# Replacing antibody side chains against an XRE family regulator

A lone tryptophan sat in the binding site of the target, an XRE family transcriptional regulator from Natronospirillum, sharing that surface with aliphatic and charged side chains. All structures and outcomes described here came from model predictions, not experiments.

Target sequence: MDDRKDPTPVDPPKTSFQQRLRTLIGERTVSGFARHVGLSESLVRKYLQGSEPTLSKARQIARRCDVSIDWLAGDQSASRR

Starting antibody Fv: VH: QVQLQQSGPELVRPGASVKMSCKASGYTFTNDLMHWVKQRPGQALEWIGMIITGDGYTTLNQKFRGKATLNVDKSSNTAYMQLSSLTSEDSAVYYCARLYDDNNYWGQGTTLTVSS VL: DIQMTQSPASLSASVGETVTITCRASENINDFVTWYQQKQGKSPQLLVYNANNLAEGVPSRFSGSGSGTQFSLKINSLQPEDFGGYFCQHDWDSPRTFGGGTKLEVK

In silico complex, binder last:
Amino acid sequence: MDDRKDPTPVDPPKTSFQQRLRTLIGERTVSGFARHVGLSESLVRKYLQGSEPTLSKARQIARRCDVSIDWLAGDQSASRR
Amino acid sequence: QVQLQQSGPELVRPGASVKMSCKASGYTFTNDLMHWVKQRPGQALEWIGMIITGDGYTTLNQKFRGKATLNVDKSSNTAYMQLSSLTSEDSAVYYCARLYDDNNYWGQGTTLTVSS
Amino acid sequence: DIQMTQSPASLSASVGETVTITCRASENINDFVTWYQQKQGKSPQLLVYNANNLAEGVPSRFSGSGSGTQFSLKINSLQPEDFGGYFCQHDWDSPRTFGGGTKLEVK
């Protein structure tokens, strides 16, 4: 999918994880979100550019944001109840 | 600038259901996480759950499964919570809230009284 | 669920005094503790996030500290507007839980 590391502010997400991550960030700053999930700002910016997280990083994001790993990875078609 | 305006107080009978609202303004509602919190007098606050306003994905505290249902109406920038099978234990003030680390905003609360 | 044990439940102090409120988590939550102020009849307001970061507009007489399982909120040189309720919250894991609160009253 994304084999380039040239992010632009308006580029659409290239993966389901990027899309879900953008949703979780919402109107927060990247630095504020990174602090919330306990990751470096630079790592979150790499994810926004299309890098895939390791499983442990995905679990950390999911835990901190009250979502399932399946949803975060883009595998769920409906919200959990 | 950010405002969360909650619906007015409710007085209901045991066994009934109630639906309360939280209208958001001053930000982009469709890309946000909305939380709901219960506060009974003299007790610690309880997190009920959250909803992602963009796609309706919800996560509930297991304690509130079967009790609370969360929804959004994107066209009116309004989040809703329905509480079912009400008992006196459900009498509380309920808050909607945006819980960002350094940008934390709460509604004014909706008081629910469940009385025979 | 992670329990947040807050103490003291109530505290009387005079303007100008320094007070400390504590929260203990039942398991390691790193620094993911938030402190709120709540005046009677009002919604909570953020004071400190991630254990020691002061929220925008909060006076510097407030400070948070701690990590792991032990956390404190300190208020130096109390002002009349500081009396009211205070509570901690963790946001380490689901479900989020809150301390039982501290009522800070004027002596």

Numbering runs sequentially along each chain, without an antibody scheme. Antibody residues are marked heavy or light. Each round modified the working design, the best one so far.

## Round 1: heavy Leu33→Asp, light Asn50→Gly

Against the target, the variant with heavy Leu33→Asp and light Asn50→Gly was predicted to perform far worse than the starting design. Heavy Leu33, in CDR-H1, had rested against target Leu24, while light Asn50, in CDR-L2, had only grazed target Arg35. The variant could not be placed reliably. Burying a charge beside leucine was a plausible cost, although neither replacement was tested alone.

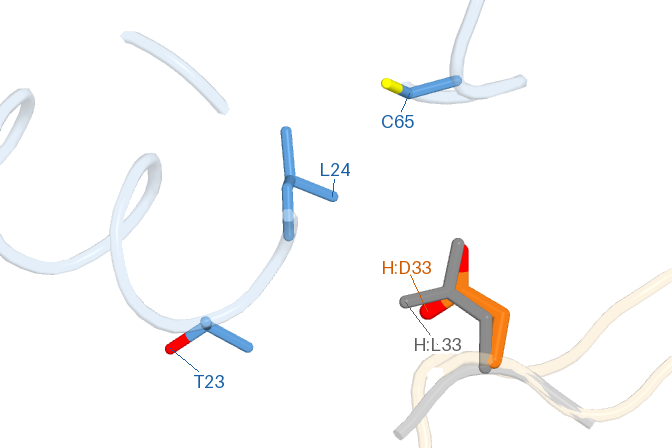
Heavy Leu33→Asp is overlaid on the earlier pose, with the old side chain gray, the new one orange, and target Thr23, Leu24 and Cys65 blue. Each close-up shows one of several predicted models, with close polar atoms joined by dashes; only those that persist from model to model count as bonds in the text.

## Round 2: heavy Tyr100→Asp, heavy Asp101→Asn

Heavy Tyr100→Asp with heavy Asp101→Asn was a large predicted regression. In CDR-H3, the tyrosine had lain against target Arg28, and the aspartate had hydrogen-bonded to target His36. No dependable pose emerged. An acid near arginine might look attractive, but this pair gave up both a broad ring and an existing charge.

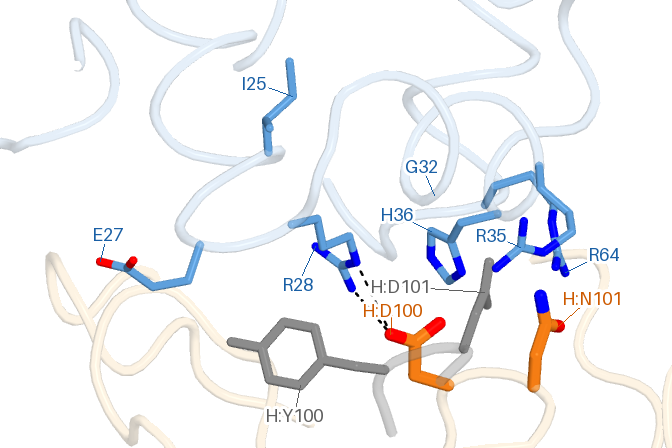
Heavy Tyr100→Asp and Asp101→Asn are shown with target Glu27, Arg28, Arg35 and His36.

## Round 3: heavy Leu33→Asn, heavy Thr59→Val

All told, the variant with heavy Leu33→Asn and heavy Thr59→Val was expected to bind more weakly. Its placement was uncertain. Valine lacks the hydroxyl with which heavy Thr59, in CDR-H2, probably bonded to the backbone of target Asp66, and asparagine may have been too polar for target Leu24.

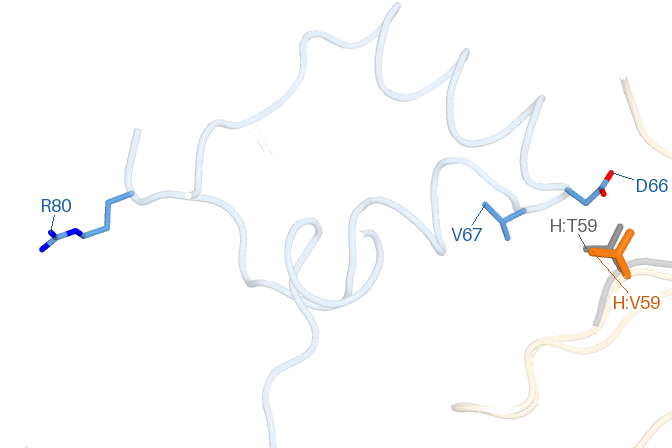
Heavy Thr59→Val is shown with target Asp66, Val67 and Arg80.

## Round 4: heavy Asp55→Ala, heavy Tyr57→Thr

The variant with heavy Asp55→Ala and heavy Tyr57→Thr was predicted to perform far worse than the working design. In CDR-H2, the aspartate had hydrogen-bonded to target Trp71, while the tyrosine had covered target Val67 and Trp71 and bonded to the Ser68 backbone. The model found no convincing arrangement, perhaps because the shorter side chains could not span this patch.

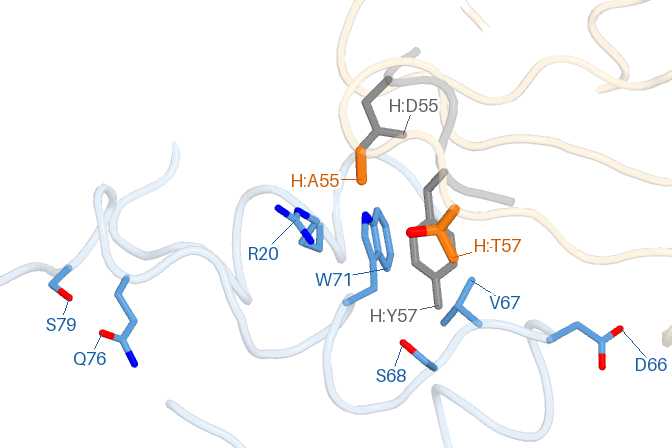
Heavy Asp55→Ala and Tyr57→Thr are shown with target Val67, Ser68 and Trp71.

## Round 5: heavy Tyr100→His

Heavy Tyr100→His alone was a large computed regression, so the starting design still stood. With no trustworthy pose, the cause could only be inferred: histidine's smaller, more polar ring may have offered target Arg28 a poorer surface to lie against.

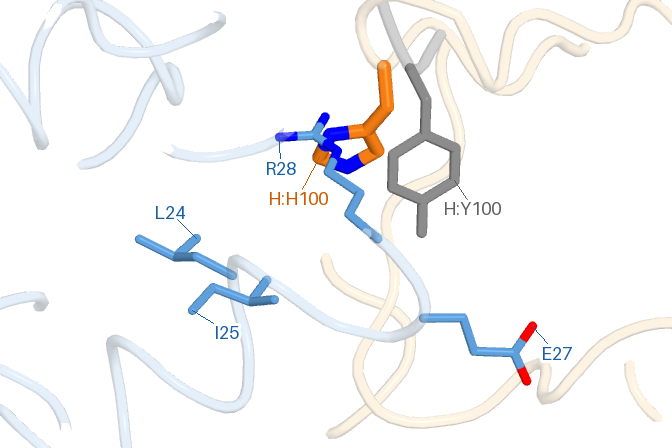
Heavy Tyr100→His is overlaid on the earlier pose beside target Leu24, Ile25, Glu27 and Arg28.

## Round 6: heavy Tyr100→Phe, light Arg96→Lys

Overall, the variant with heavy Tyr100→Phe and light Arg96→Lys was predicted to bind more strongly, and it became the working design. Phenylalanine stayed against target Arg28, suggesting that the hydroxyl was dispensable. In CDR-L3, lysine kept the salt bridge to target Asp66, but lost arginine's bond to the backbone of target Arg64 and sat near that residue's like charge. These contacts did not explain the gain.

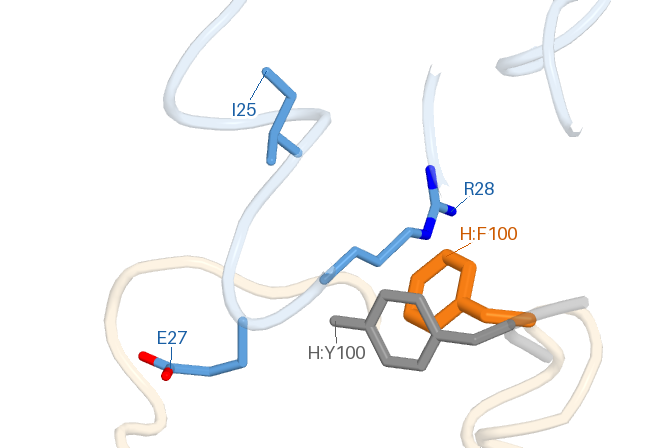
Heavy Tyr100→Phe is shown with target Ile25, Glu27 and Arg28.

## Round 7: heavy Asp101→Tyr, light Asp91→Glu

The variant with heavy Asp101→Tyr and light Asp91→Glu was modelled as performing worse than the working design. Heavy Asp101, by then salt-bridged to target Arg35, gave way to a ring touching target His36 and Arg64. Light Glu91, in CDR-L3, kept a backbone hydrogen bond to target Arg64. The lost charge pair may have outweighed the new contacts, including several gained elsewhere.

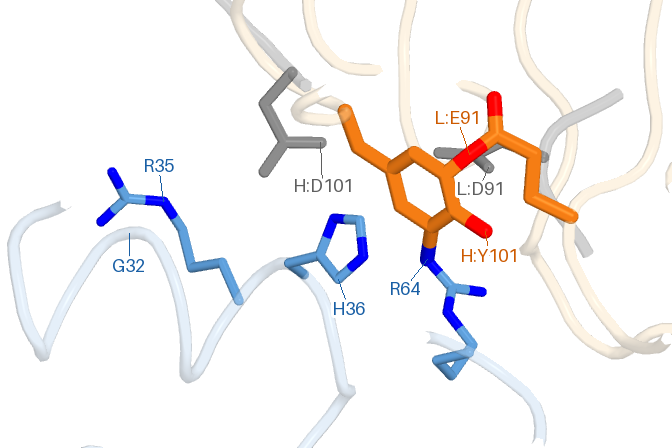
Heavy Asp101→Tyr and light Asp91→Glu are shown with target Gly32, Arg35, His36 and Arg64.

## Round 8: heavy Ile52→Arg, light Phe32→Leu

Heavy Ile52→Arg with light Phe32→Leu marked a steep predicted regression. The CDR-H2 isoleucine had leaned on target Trp71, and the CDR-L1 phenylalanine on target Arg64. The new complex remained unresolved. A long, charged side chain in a hydrophobic patch, or the loss of a flat ring beside arginine, could have been responsible.

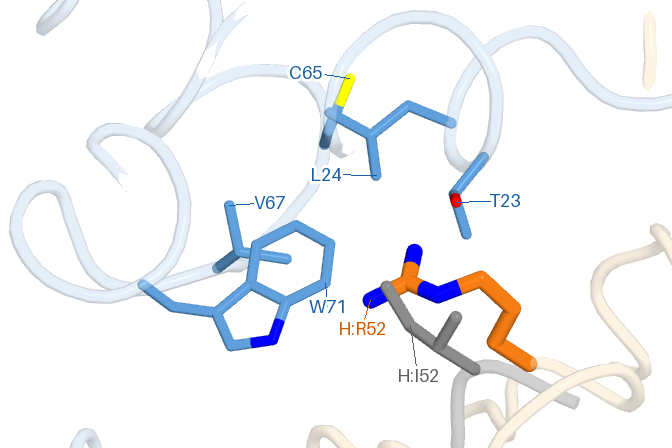
Heavy Ile52→Arg is shown with target Leu24, Val67 and Trp71.

## Round 9: light Asp93→Ser, light Lys96→Tyr

All told, the variant with light Asp93→Ser and light Lys96→Tyr was expected to bind far more weakly. These CDR-L3 positions had formed salt bridges with target Arg63 and Asp66, respectively. With both neutralized, no reliable placement appeared, suggesting that this loop depended on complementary charge.

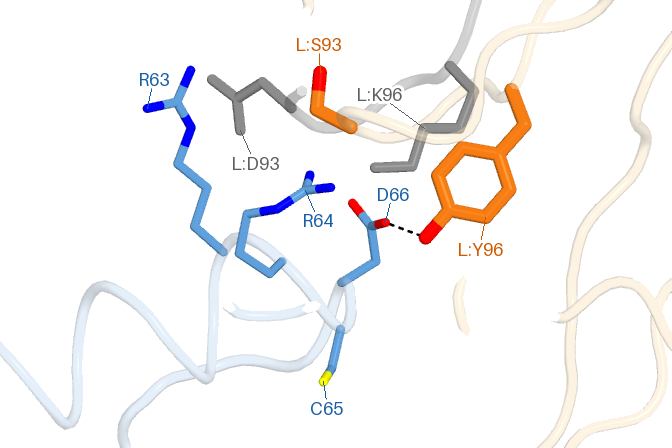
Light Asp93→Ser and Lys96→Tyr are shown with target Arg63, Arg64, Cys65 and Asp66.

## Round 10: heavy Asp32→Ile

Against the target, the heavy Asp32→Ile variant was predicted to perform about on par with the working design, and it was not kept. The CDR-H1 aspartate had merely brushed target Thr23, and isoleucine found no lasting partner, so little seemed at stake. Elsewhere, light Asp91 came near the like charge of target Asp66.

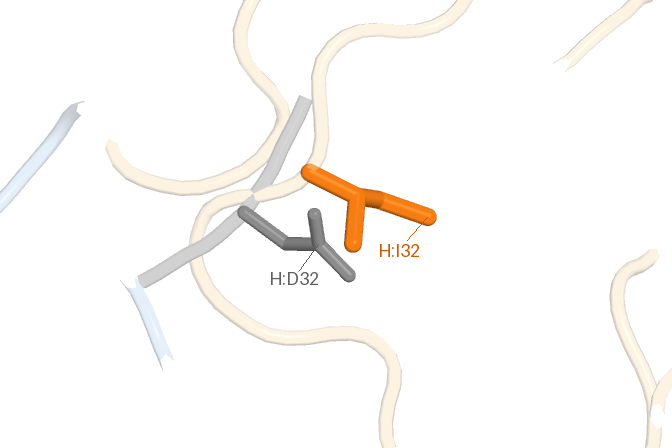
Heavy Asp32→Ile is shown with no target residue near enough to draw.

## Round 11: heavy Leu33→Trp, light Phe32→Tyr

Heavy Leu33→Trp with light Phe32→Tyr was a predicted improvement, and both were carried forward. The leucine had by then only skimmed target Thr23, Leu24 and Cys65. Tryptophan pressed against target Leu24, Arg28 and Cys65 and hydrogen-bonded to the Leu24 backbone. Light Tyr32 stayed against target Arg64, light Trp92 lost its packing there, and light Ser94 met target Asp66. Better filling by the indole was a plausible explanation, consistent with the poorer results for small polar residues, but the pair shared the credit.

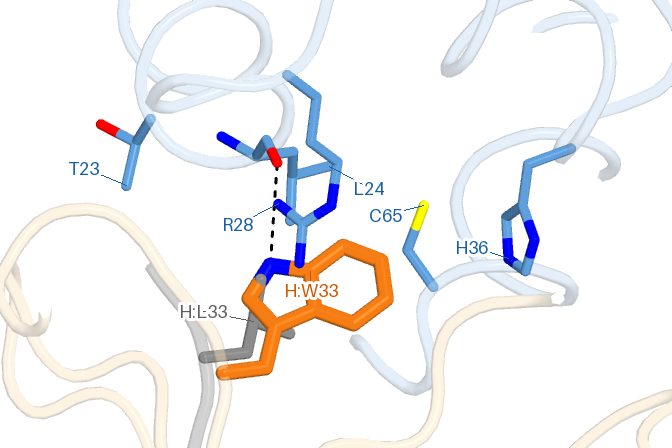
Heavy Leu33→Trp is shown with target Leu24, Arg28, His36 and Cys65.

## Round 12: heavy Thr59→Leu, heavy Phe100→Ile

Taken together, heavy Thr59→Leu and heavy Phe100→Ile greatly weakened predicted binding. The threonine had touched target Asp66 and bonded to its backbone, and the phenylalanine had contacted target Arg28 and His36. The variant's position could not be established. Losing either the hydroxyl or the flat ring might have mattered.

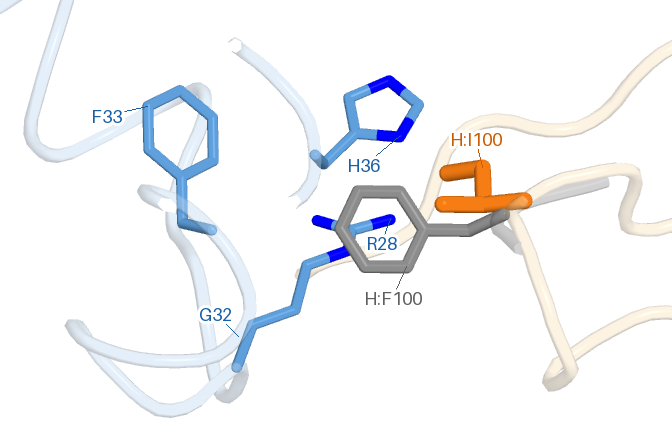
Heavy Phe100→Ile is overlaid on the earlier pose beside target Arg28, Gly32, Phe33 and His36.

## Round 13: light Tyr32→Phe, light Ser94→Tyr

The variant with light Tyr32→Phe and light Ser94→Tyr was predicted to perform worse than the working design. The restored phenylalanine still met target Arg64. In CDR-L3, light Tyr94 reached target Val67 as well as Asp66, and light Asp93 regained a salt bridge with target Arg63. These added contacts left the decline unexplained.

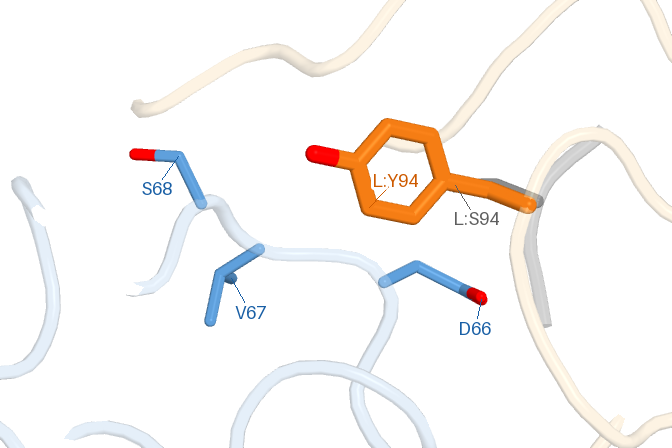
Light Ser94→Tyr is shown with target Asp66, Val67 and Ser68.

## Round 14: heavy Ile52→Met, heavy Tyr57→Leu

Heavy Ile52→Met with heavy Tyr57→Leu was a severe computed regression. Both original residues had rested on target Trp71, with the tyrosine also touching target Val67 and hydrogen-bonding to Ser68. No credible pose remained, suggesting that hydrophobicity alone could not substitute for their shapes and bonds.

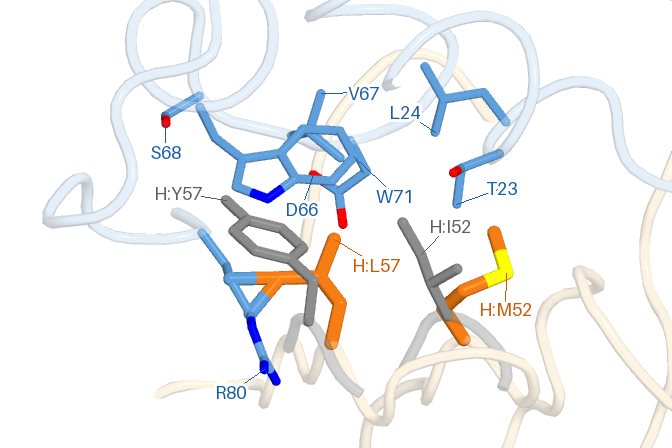
Heavy Ile52→Met and Tyr57→Leu are shown with target Val67, Ser68 and Trp71.

## Round 15: heavy Asn31→Leu

All told, the heavy Asn31→Leu variant was predicted to bind more strongly, and it was kept. This CDR-H1 position still lay against target Gly26 and Glu27 but lost its hydrogen bond to Glu27. Leucine may have covered that loop at a lower cost in shedding water. Elsewhere, light Ser94 traded packing for a hydrogen bond to target Asp66, and heavy Thr59 lost its packing there.

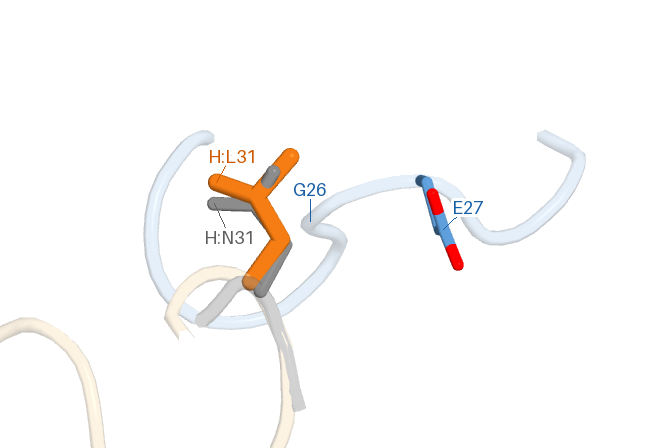
Heavy Asn31→Leu is shown with target Gly26 and Glu27.

## The resulting design

The best design carried heavy Asn31→Leu, Leu33→Trp and Tyr100→Phe, with light Phe32→Tyr and Arg96→Lys. It was predicted to be far better than the start, with a confidently modelled interface.

Final sequence: VH: QVQLQQSGPELVRPGASVKMSCKASGYTFTLDWMHWVKQRPGQALEWIGMIITGDGYTTLNQKFRGKATLNVDKSSNTAYMQLSSLTSEDSAVYYCARLFDDNNYWGQGTTLTVSS VL: DIQMTQSPASLSASVGETVTITCRASENINDYVTWYQQKQGKSPQLLVYNANNLAEGVPSRFSGSGSGTQFSLKINSLQPEDFGGYFCQHDWDSPKTFGGGTKLEVK

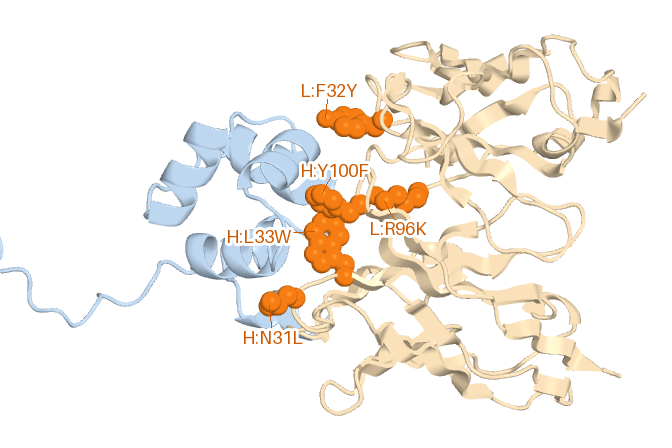
The whole final complex is shown with the target pale blue, the binder pale orange, and side chains that differ from the start as orange spheres.

## What this target wanted

The predictions favored aromatic surfaces around target Leu24, Arg28 and His36, supplied by heavy Trp33 and Phe100, and leucine at heavy 31 beside target Gly26 and Glu27. At target Trp71, they favored keeping branched heavy Ile52 and aromatic heavy Tyr57, alongside heavy Asp55.

The polar side of the site suited complementary partners. Target Asp66 met a positive charge at light 96 and small hydroxyl residues at heavy 59 and light 94. Target Arg63 and Arg64 faced light Asp93, Asp91 and Tyr32, while heavy Asp101 lay near target Arg35 and His36.

Most replacements came in pairs, so individual preferences remained tentative. The predictions discouraged small polar residues at heavy 33; histidine, aspartate or isoleucine at heavy 100; removing the ring at heavy 57; and neutralizing the light-chain salt bridges.